# Mutating a minibinder against a Vibrio DUF4174 protein

The starting design was a 70-residue minibinder that laid one of its strands alongside a strand of its target, a DUF4174 domain-containing protein from Vibrio. All structures and binding outcomes here were computed rather than measured.

Target sequence: MKKILATLAMFATCSVNALTLSDYVPTDSALAQAIHLTSERLSRTMSLDLPDKDILIIDTSKTAEHDYEVNELKQYDSLLLVGGTEHVQKAMITLFGFSVSGDALIVDNIKGPEQIKVKRYAPDTEVPVQEKAIGLLKMLKSESK

Starting design: MIEGARIIREDGEPVLQFRRNGRPIEIELVEEGDRHVMDAADPELAEVLDLANRAVRNGEPFDLEAARRQ

In silico complex, binder last:
Amino acid sequence: MKKILATLAMFATCSVNALTLSDYVPTDSALAQAIHLTSERLSRTMSLDLPDKDILIIDTSKTAEHDYEVNELKQYDSLLLVGGTEHVQKAMITLFGFSVSGDALIVDNIKGPEQIKVKRYAPDTEVPVQEKAIGLLKMLKSESK
Amino acid sequence: MIEGARIIREDGEPVLQFRRNGRPIEIELVEEGDRHVMDAADPELAEVLDLANRAVRNGEPFDLEAARRQ
Repeated sequence: MKKILATLAMFATCSVNALTLSDYVPTDSALAQAIHLTSERLSRTMSLDLPDKDILIIDTSKTAEHDYEVNELKQYDSLLLVGGTEHVQKAMITLFGFSVSGDALIVDNIKGPEQIKVKRYAPDTEVPVQEKAIGLLKMLKSESK
Repeated sequence: MIEGARIIREDGEPVLQFRRNGRPIEIELVEEGDRHVMDAADPELAEVLDLANRAVRNGEPFDLEAARRQ
């Protein structure tokens, strides 16, 4: 007579180190909201392999130059600067003393003495907010898997 | 002052690596709608970016020192 054993070999090895998104100031930014929602959906469905990083979203159209405190920002792994090309450029110059053009910029490695790395999001045509959110999240994953 | 500019590949993407006033900086070169727009405050970086983007786009060698001799 064979014993009926339900062998449940459960590995509690699913450590979910996931992308953490913070907003620099509370804002009703449609793009920031879309990035948050899209990130949650992609993480839940495992549709995109998101990096294990702390990202600060800054809507540069909603902040002033004197509001930036660089030491406070260095708590994060990366900045995601949004809010339109002119505002993003001004913020970039204020924070780092240089800029490149882009509708949005990702600035990596801001914590340490390593080189900062800048990625541009600069579509040739206007794109919907949801498409922009996906594009920006894909740029965050471009680091090693 | 921009020094030591070169194009490297990171995860298959061309990246401009350089030092500016001693600070090491990397800028990813290839993205959708690859247009270079001059920075209002830093014409040297704008020149370097223009050369780097052309080198990647046209498959040409990147040689900042040779371009500066022209």

The binder's third strand made the pairing, with backbone hydrogen bonds from Pro24, Glu26 and Glu28 to the target's Ile116 and Val118. Binder Ile25 and Leu45 rested against target Phe98, and binder Arg20 hydrogen-bonded to the backbone of target Gly97. Salt bridges joined binder Glu10, Asp34 and Arg35 to target Lys117, Arg120 and Asp124, respectively. Each mutant was made from the incumbent, the best design so far, and compared with it.

## 1. Val15→Ile

Val15→Ile left predicted binding about the same and was not kept. Valine, on the binder's second strand, had grazed target Lys117, while isoleucine found no lasting partner. The pose shifted and brought binder Arg23 against target Ile116, with no evident net benefit.

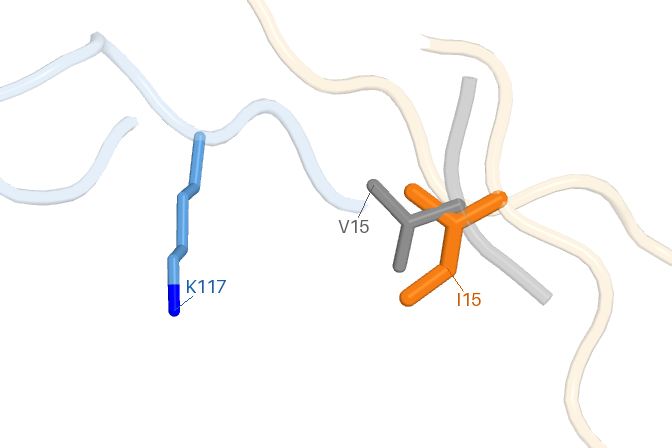
Val15→Ile near target Lys117, with the old side chain in gray, the new one in orange and the target in blue. These views use one predicted model apiece and draw its polar contacts as dashes; the discussion ignores those that don't recur across predictions.

## 2. Arg23→Tyr

With Arg23→Tyr, predicted binding was weaker. The arginine, on the pairing strand, had only brushed target Phe96, yet the mutant could not be placed reliably on the target. So slight a contact does not explain the loss.

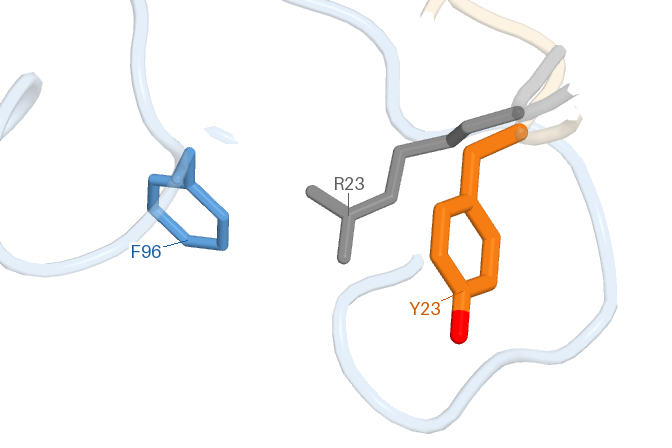
Arg23→Tyr beside target Phe96.

## 3. Glu26→Tyr

Glu26→Tyr was expected to hurt. Besides pairing through its backbone, the glutamate had hydrogen-bonded to target Gln115 and lain against both Gln115 and Lys117. The mutant had no dependable pose. A flexible acid probably suits these polar and positive neighbours better than an aromatic ring does.

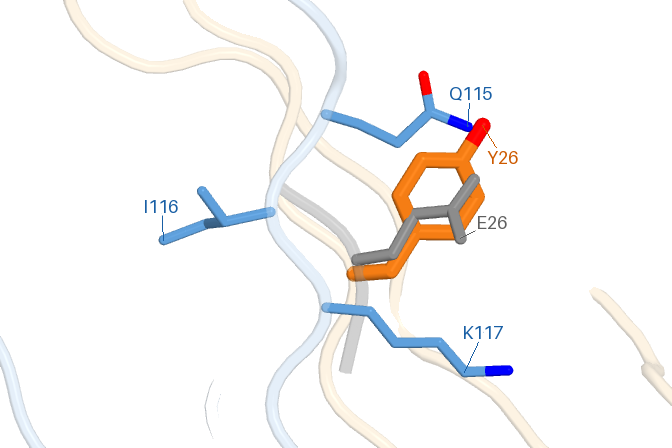
Glu26→Tyr with target Gln115, Ile116 and Lys117.

## 4. Val37→His

Val37→His made little difference to predicted binding, and the incumbent stayed. On the binder's fifth strand, a faint contact with target Ser101 became a hydrogen bond from the histidine's backbone. Binder Arg20 meanwhile lost its bond to target Gly97, so gain and loss may have cancelled.

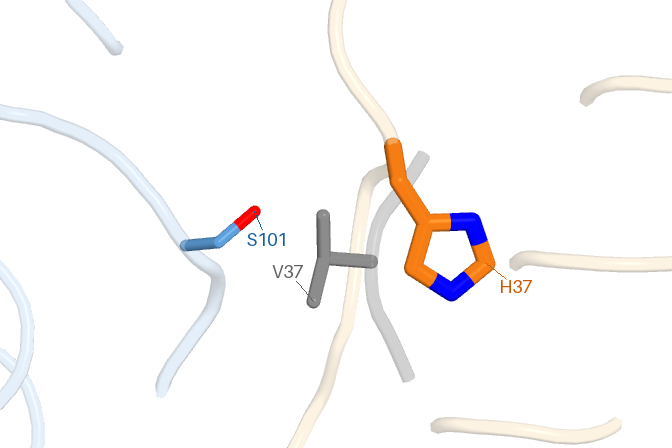
Val37→His next to target Ser101.

## 5. Asp39→Asn/Leu64→Val

Predicted binding was essentially unchanged by Asp39→Asn/Leu64→Val, and neither mutation was kept. Asp39, in a binder loop, had skimmed target Ser99, Val100 and Ser101, whereas Asn39 paired backbone to backbone with Ser99. Position 64, on the second helix, had no stable target contact before or after.

The pose shifted. Binder Arg20 moved its hydrogen bond from the backbone of target Gly97 to that of Phe96, and binder Arg23 reached the backbones of target Asn109 and Glu114. Binder Glu10 lost its salt bridge to target Lys117, perhaps offsetting the new bonds.

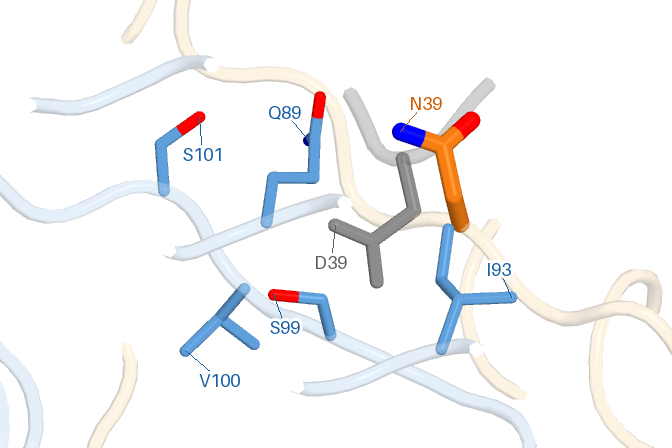
Asp39→Asn among target Gln89, Ile93, Ser99, Val100 and Ser101.

## 6. Ile27→Phe/Asp34→Phe

The Ile27→Phe/Asp34→Phe mutant was predicted to bind more weakly, and its placement was uncertain. Binder Ile27 had lightly met target Phe98, Val100 and Val118, while Asp34 had formed the salt bridge to target Arg120. Crowding of the hydrophobic patch, loss of the charge pair or both could be responsible.

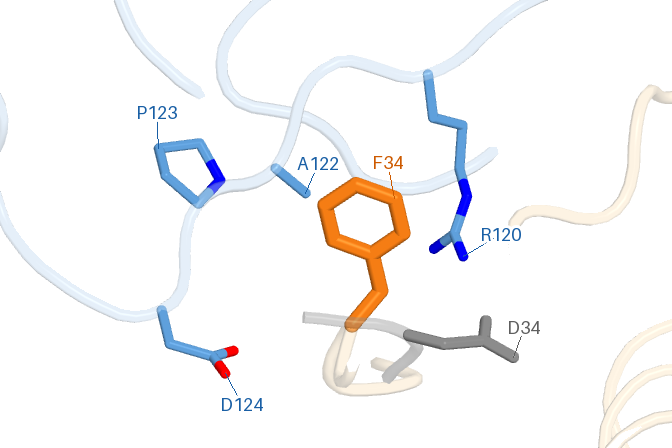
Asp34→Phe laid onto the earlier design's pose, with target Arg120, Ala122, Pro123 and Asp124.

## 7. Ala40→Tyr

Ala40→Tyr weakened predicted binding. The alanine, in a binder loop, had made only glancing contact with target Gln89, and no convincing pose emerged with tyrosine. The loop may lack room for a large ring as it passes the target.

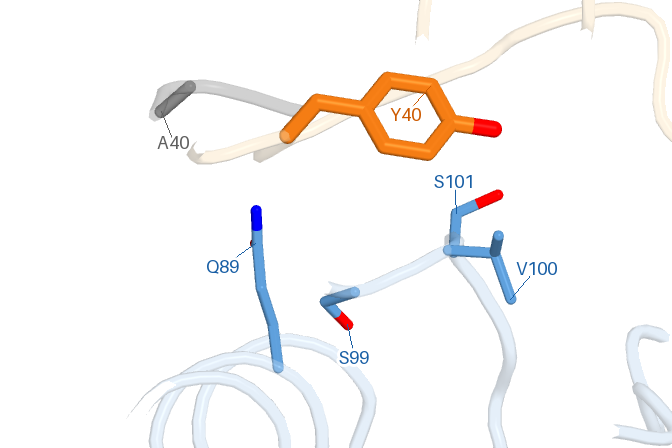
Ala40→Tyr laid onto the earlier design's pose, with target Gln89, Ser99, Val100 and Ser101.

## 8. Glu28→Lys

The charge reversal Glu28→Lys was expected to hurt. Glu28 had paired with the backbone of target Val118 and leaned on target Lys119. The mutant could not be positioned with confidence, plausibly because it set a positive charge beside a target strand already carrying Lys117, Lys119 and Arg120.

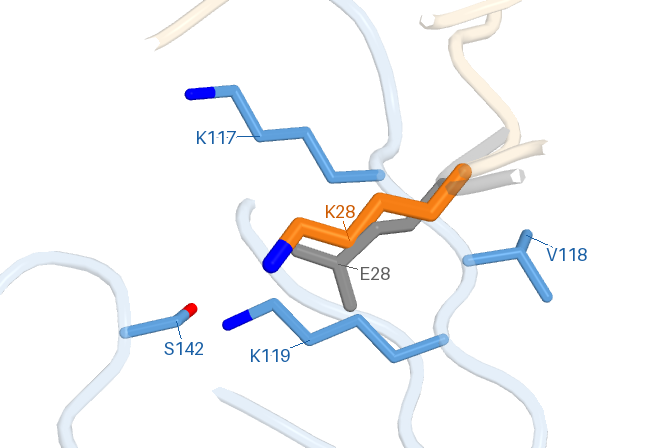
Glu28→Lys with target Lys117, Val118, Lys119 and Ser142.

## 9. Asp34→Ala

Asp34→Ala gave weaker predicted binding. Alanine removed the carboxylate that had tied this binder loop to target Arg120, and the pose became unreliable. Because no bulk was added, the result suggests that the acid itself mattered, and that its loss could also have contributed in mutant 6.

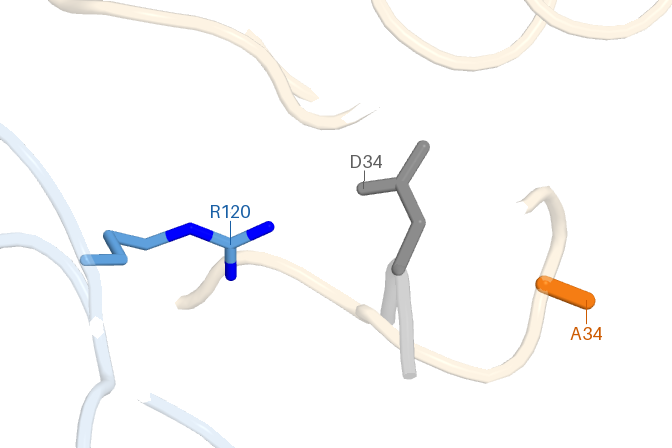
Asp34→Ala laid onto the earlier design's pose, beside target Arg120.

## 10. Glu26→Phe/Glu31→Gln

For Glu26→Phe/Glu31→Gln, predicted binding was weaker, with no trustworthy pose. Phenylalanine could not supply Glu26's side-chain hydrogen bond to target Gln115. Glutamine neutralised Glu31, which had bonded from the fourth strand to the backbones of target Arg120 and Tyr121. The result echoed tyrosine at position 26, though the two mutations' effects could not be separated.

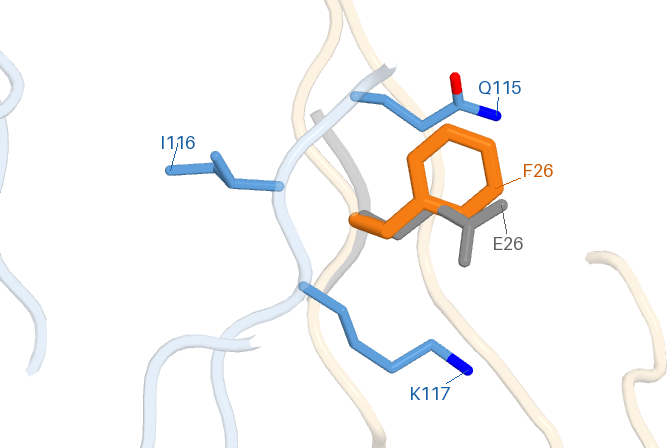
Glu26→Phe with target Gln115, Ile116 and Lys117.

## 11. Asp39→Glu

Asp39→Glu made predicted binding stronger, and this mutant became the incumbent. Where aspartate had skimmed the target loop from Ser99 to Ser101, glutamate paired backbone to backbone with Ser99 and lay against Ile93 on a target helix.

The pose shifted with the same exchanges as in mutant 5: binder Arg20 switched to target Phe96, binder Arg23 bonded to target Asn109 and Glu114, and binder Glu10 lost its salt bridge. Since those changes and the Ser99 bond had brought no gain there, the likeliest advantage was glutamate's extra methylene, which let it reach Ile93.

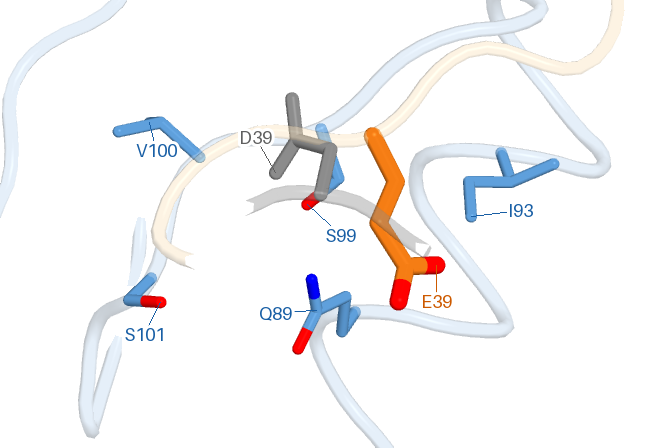
Asp39→Glu among target Gln89, Ile93, Ser99, Val100 and Ser101.

## 12. Ile27→Glu/His36→Tyr

Ile27→Glu/His36→Tyr was expected to hurt badly. In the new incumbent, binder Ile27 sat against target Phe98, Val100 and Val118, while His36 only grazed target Ser101. The mutant had no reliable pose. Burying an acid in a hydrophobic patch is costly and seems the likelier cause, although the tyrosine was not tested alone.

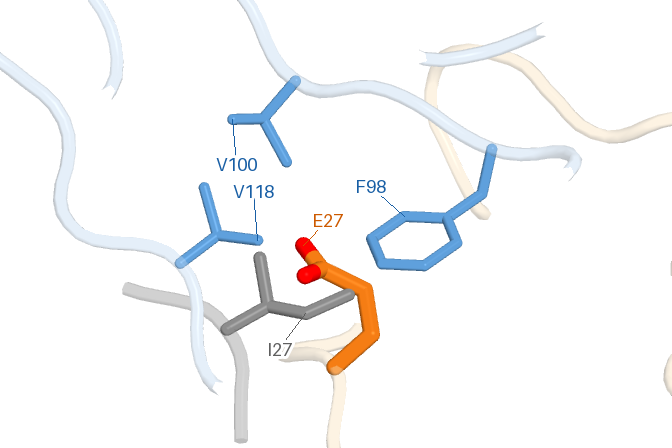
Ile27→Glu with target Phe98, Val100 and Val118.

## 13. Ile27→Tyr

Predicted binding was far weaker with Ile27→Tyr. Isoleucine had fitted against target Phe98, Val100 and Val118, and replacing it was enough to leave the pose uncertain. Strand pairing holds this position close to the target, so there was probably too little space for a ring and its polar hydroxyl.

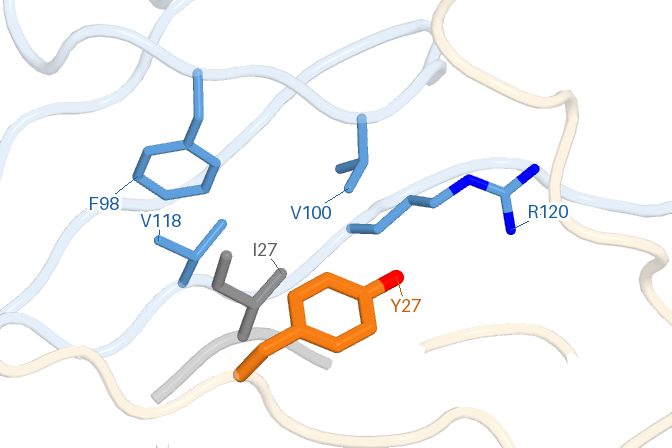
Ile27→Tyr with target Phe98, Val100, Val118 and Arg120.

## 14. Leu45→Trp

Leu45→Trp greatly weakened predicted binding. From the binder's first helix, tryptophan still met target Phe98, as leucine had. However, binder Ala40 lost its contact with Phe98, and binder Glu28 lost its backbone bond to target Val118. The larger side chain may have wedged other parts of the interface apart.

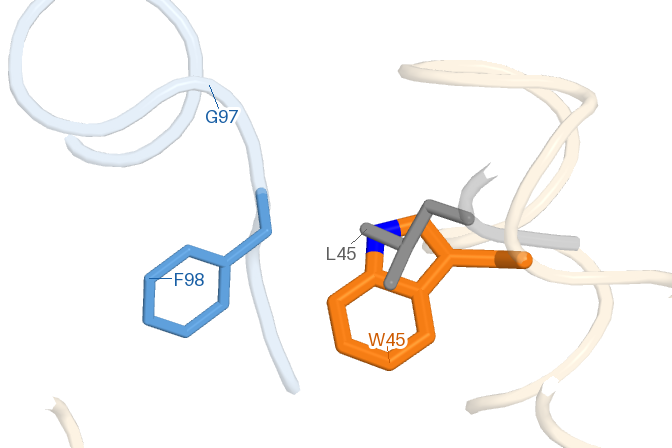
Leu45→Trp near target Gly97 and Phe98, with the old binder laid onto the new pose.

## 15. Ala40→His

Ala40→His was expected to hurt considerably. In the incumbent, the alanine was tucked against target Phe98, and with histidine the binder could not be placed convincingly. As with tyrosine in the earlier pose, a ring seems to have been more than this loop position could accommodate.

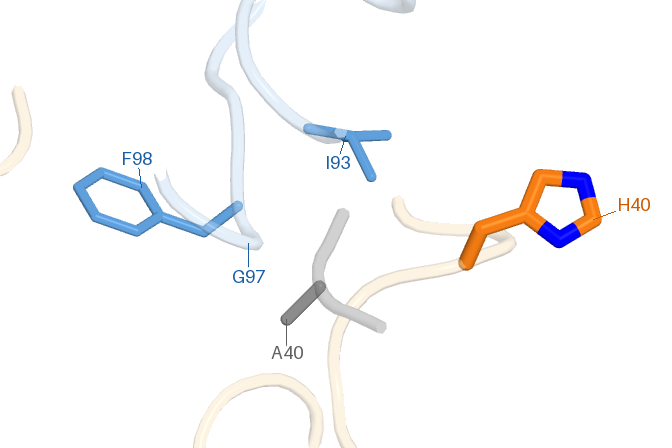
Ala40→His laid onto the earlier design's pose, with target Ile93, Gly97 and Phe98.

## 16. Pro24→Leu/His36→Leu

With Pro24→Leu/His36→Leu, predicted binding was stronger, and both mutations were carried forward. Leu24 kept proline's contact with target Gln115 and its backbone bond to Ile116. Leu36 gave up histidine's faint contact with target Ser101.

The gains lay elsewhere: binder Glu28 settled against target Arg120, binder Met38 met target Phe98, and binder Asp42 paired backbone to backbone with target Gly97. In exchange, binder Glu26, Val37 and Ala40 lost, respectively, a hydrogen bond to target Gln115, a backbone bond to Ser101 and packing against Phe98. Removing proline may have relaxed the pairing strand, but neither mutation can be credited alone.

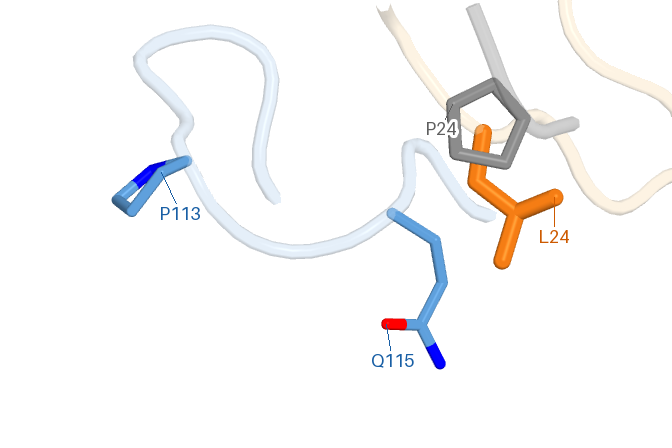
Pro24→Leu beside target Pro113 and Gln115.

## 17. Leu45→Phe

The Leu45→Phe mutant had much weaker predicted binding. Contact with target Phe98 survived, but binder Glu28 no longer lay against target Arg120, nor binder Glu39 against target Ile93. Both aromatic replacements thus kept the local contact while losing others, suggesting that leucine's size let the rest of the binder seat properly.

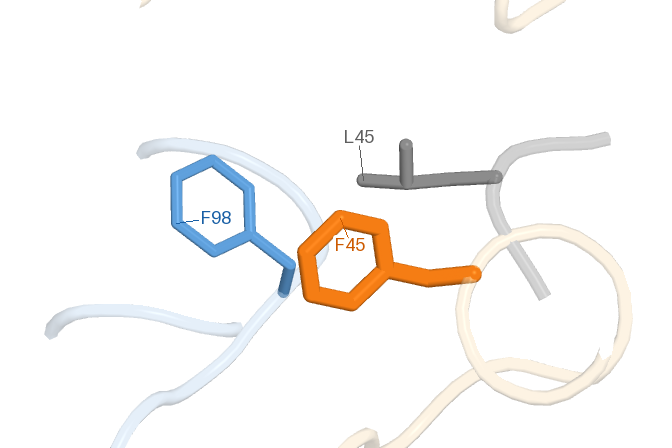
Leu45→Phe beside target Phe98.

## 18. Leu24→Pro/Ala40→Pro

Leu24→Pro/Ala40→Pro was expected to hurt severely. Binder position 24 kept its contacts, but the pose shifted, and position 40 went from brushing target Gly97 and Phe98 to brushing Ser99, Val100 and Ser101. Binder Phe18 and Arg20 gained contacts with target Phe98 and Gly97, respectively, while binder Ile25 came away from target Ile116 and binder Glu28 from target Arg120.

Proline's restricted backbone may have reshaped the loop at the pairing strand's expense. With both mutations present, the effect of restoring Pro24 remained unresolved.

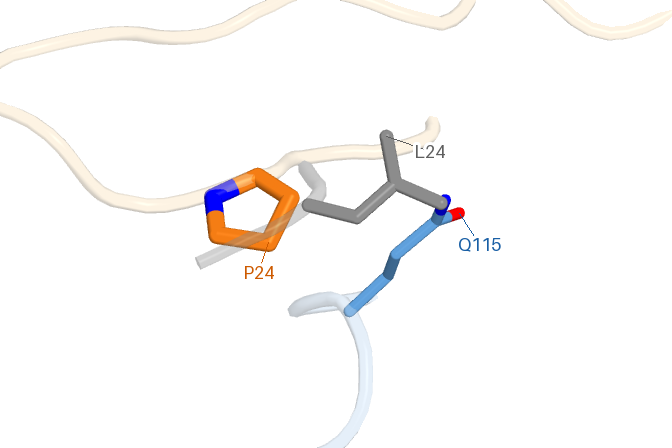
Leu24→Pro beside target Gln115.

## 19. Ile27→Val

Ile27→Val strengthened predicted binding and was kept. In the incumbent, isoleucine had contacted target Phe98 and Val118. Valine, though smaller, reached Val100 as well, and binder Arg20 gained contact with Phe98. Trimming one carbon probably let the strand sit more snugly while keeping a hydrophobic, β-branched side chain.

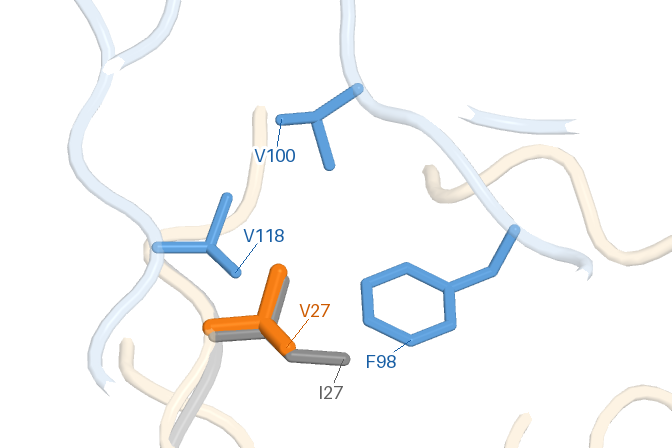
Ile27→Val with target Phe98, Val100 and Val118.

## The final design

Mutant 19 was the best overall, differing from the start by Pro24→Leu/Ile27→Val/His36→Leu/Asp39→Glu. Its predicted binding was far stronger than the starting design's, and its interface was modelled with confidence.

Final sequence: MIEGARIIREDGEPVLQFRRNGRLIEVELVEEGDRLVMEAADPELAEVLDLANRAVRNGEPFDLEAARRQ

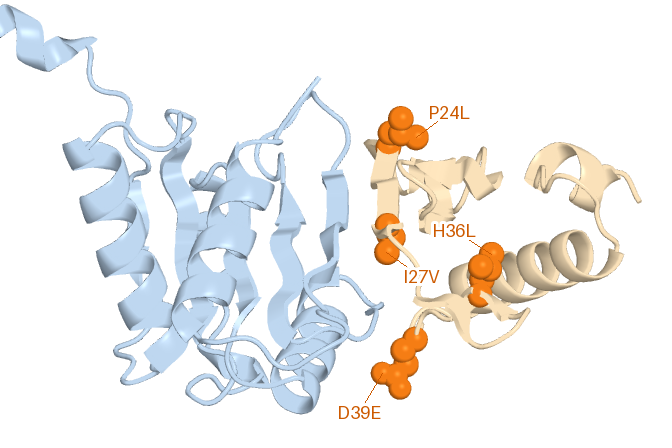
The whole final complex, with the target in pale blue, the binder in pale orange and side chains that differ from the start as orange spheres.

## What this target wants from a binder

The predictions favored backbone pairing along two stretches. Binder positions 24, 26 and 28 bonded to target Ile116 and Val118, while loop positions 39, 41 and 42 bonded to target Ser99 and Gly97. Binder Arg20 and Arg23 added side-chain bonds to the target's backbone.

The target's hydrophobic patch of Phe98, Val100 and Val118 was best matched by aliphatic side chains: valine at binder position 27 and leucine at 45, with Met38 alongside. Glutamate at 39 had the length to reach target Ile93 and, in the final design, hydrogen-bonded to Gln89. Leucines at binder positions 24 and 36 were favored as a pair. Near the target's basic Lys117, Lys119 and Arg120, the predictions favored keeping acids at binder positions 26, 28 and 34, although these were tested only on the starting design and Asp34 was not among the final contacts.

The predictions disfavored aromatic rings at binder positions 23, 26, 27, 40 and 45, and a positive charge at 28. On the less certain evidence of double mutants, they also argued against an acid at 27 and proline at 40.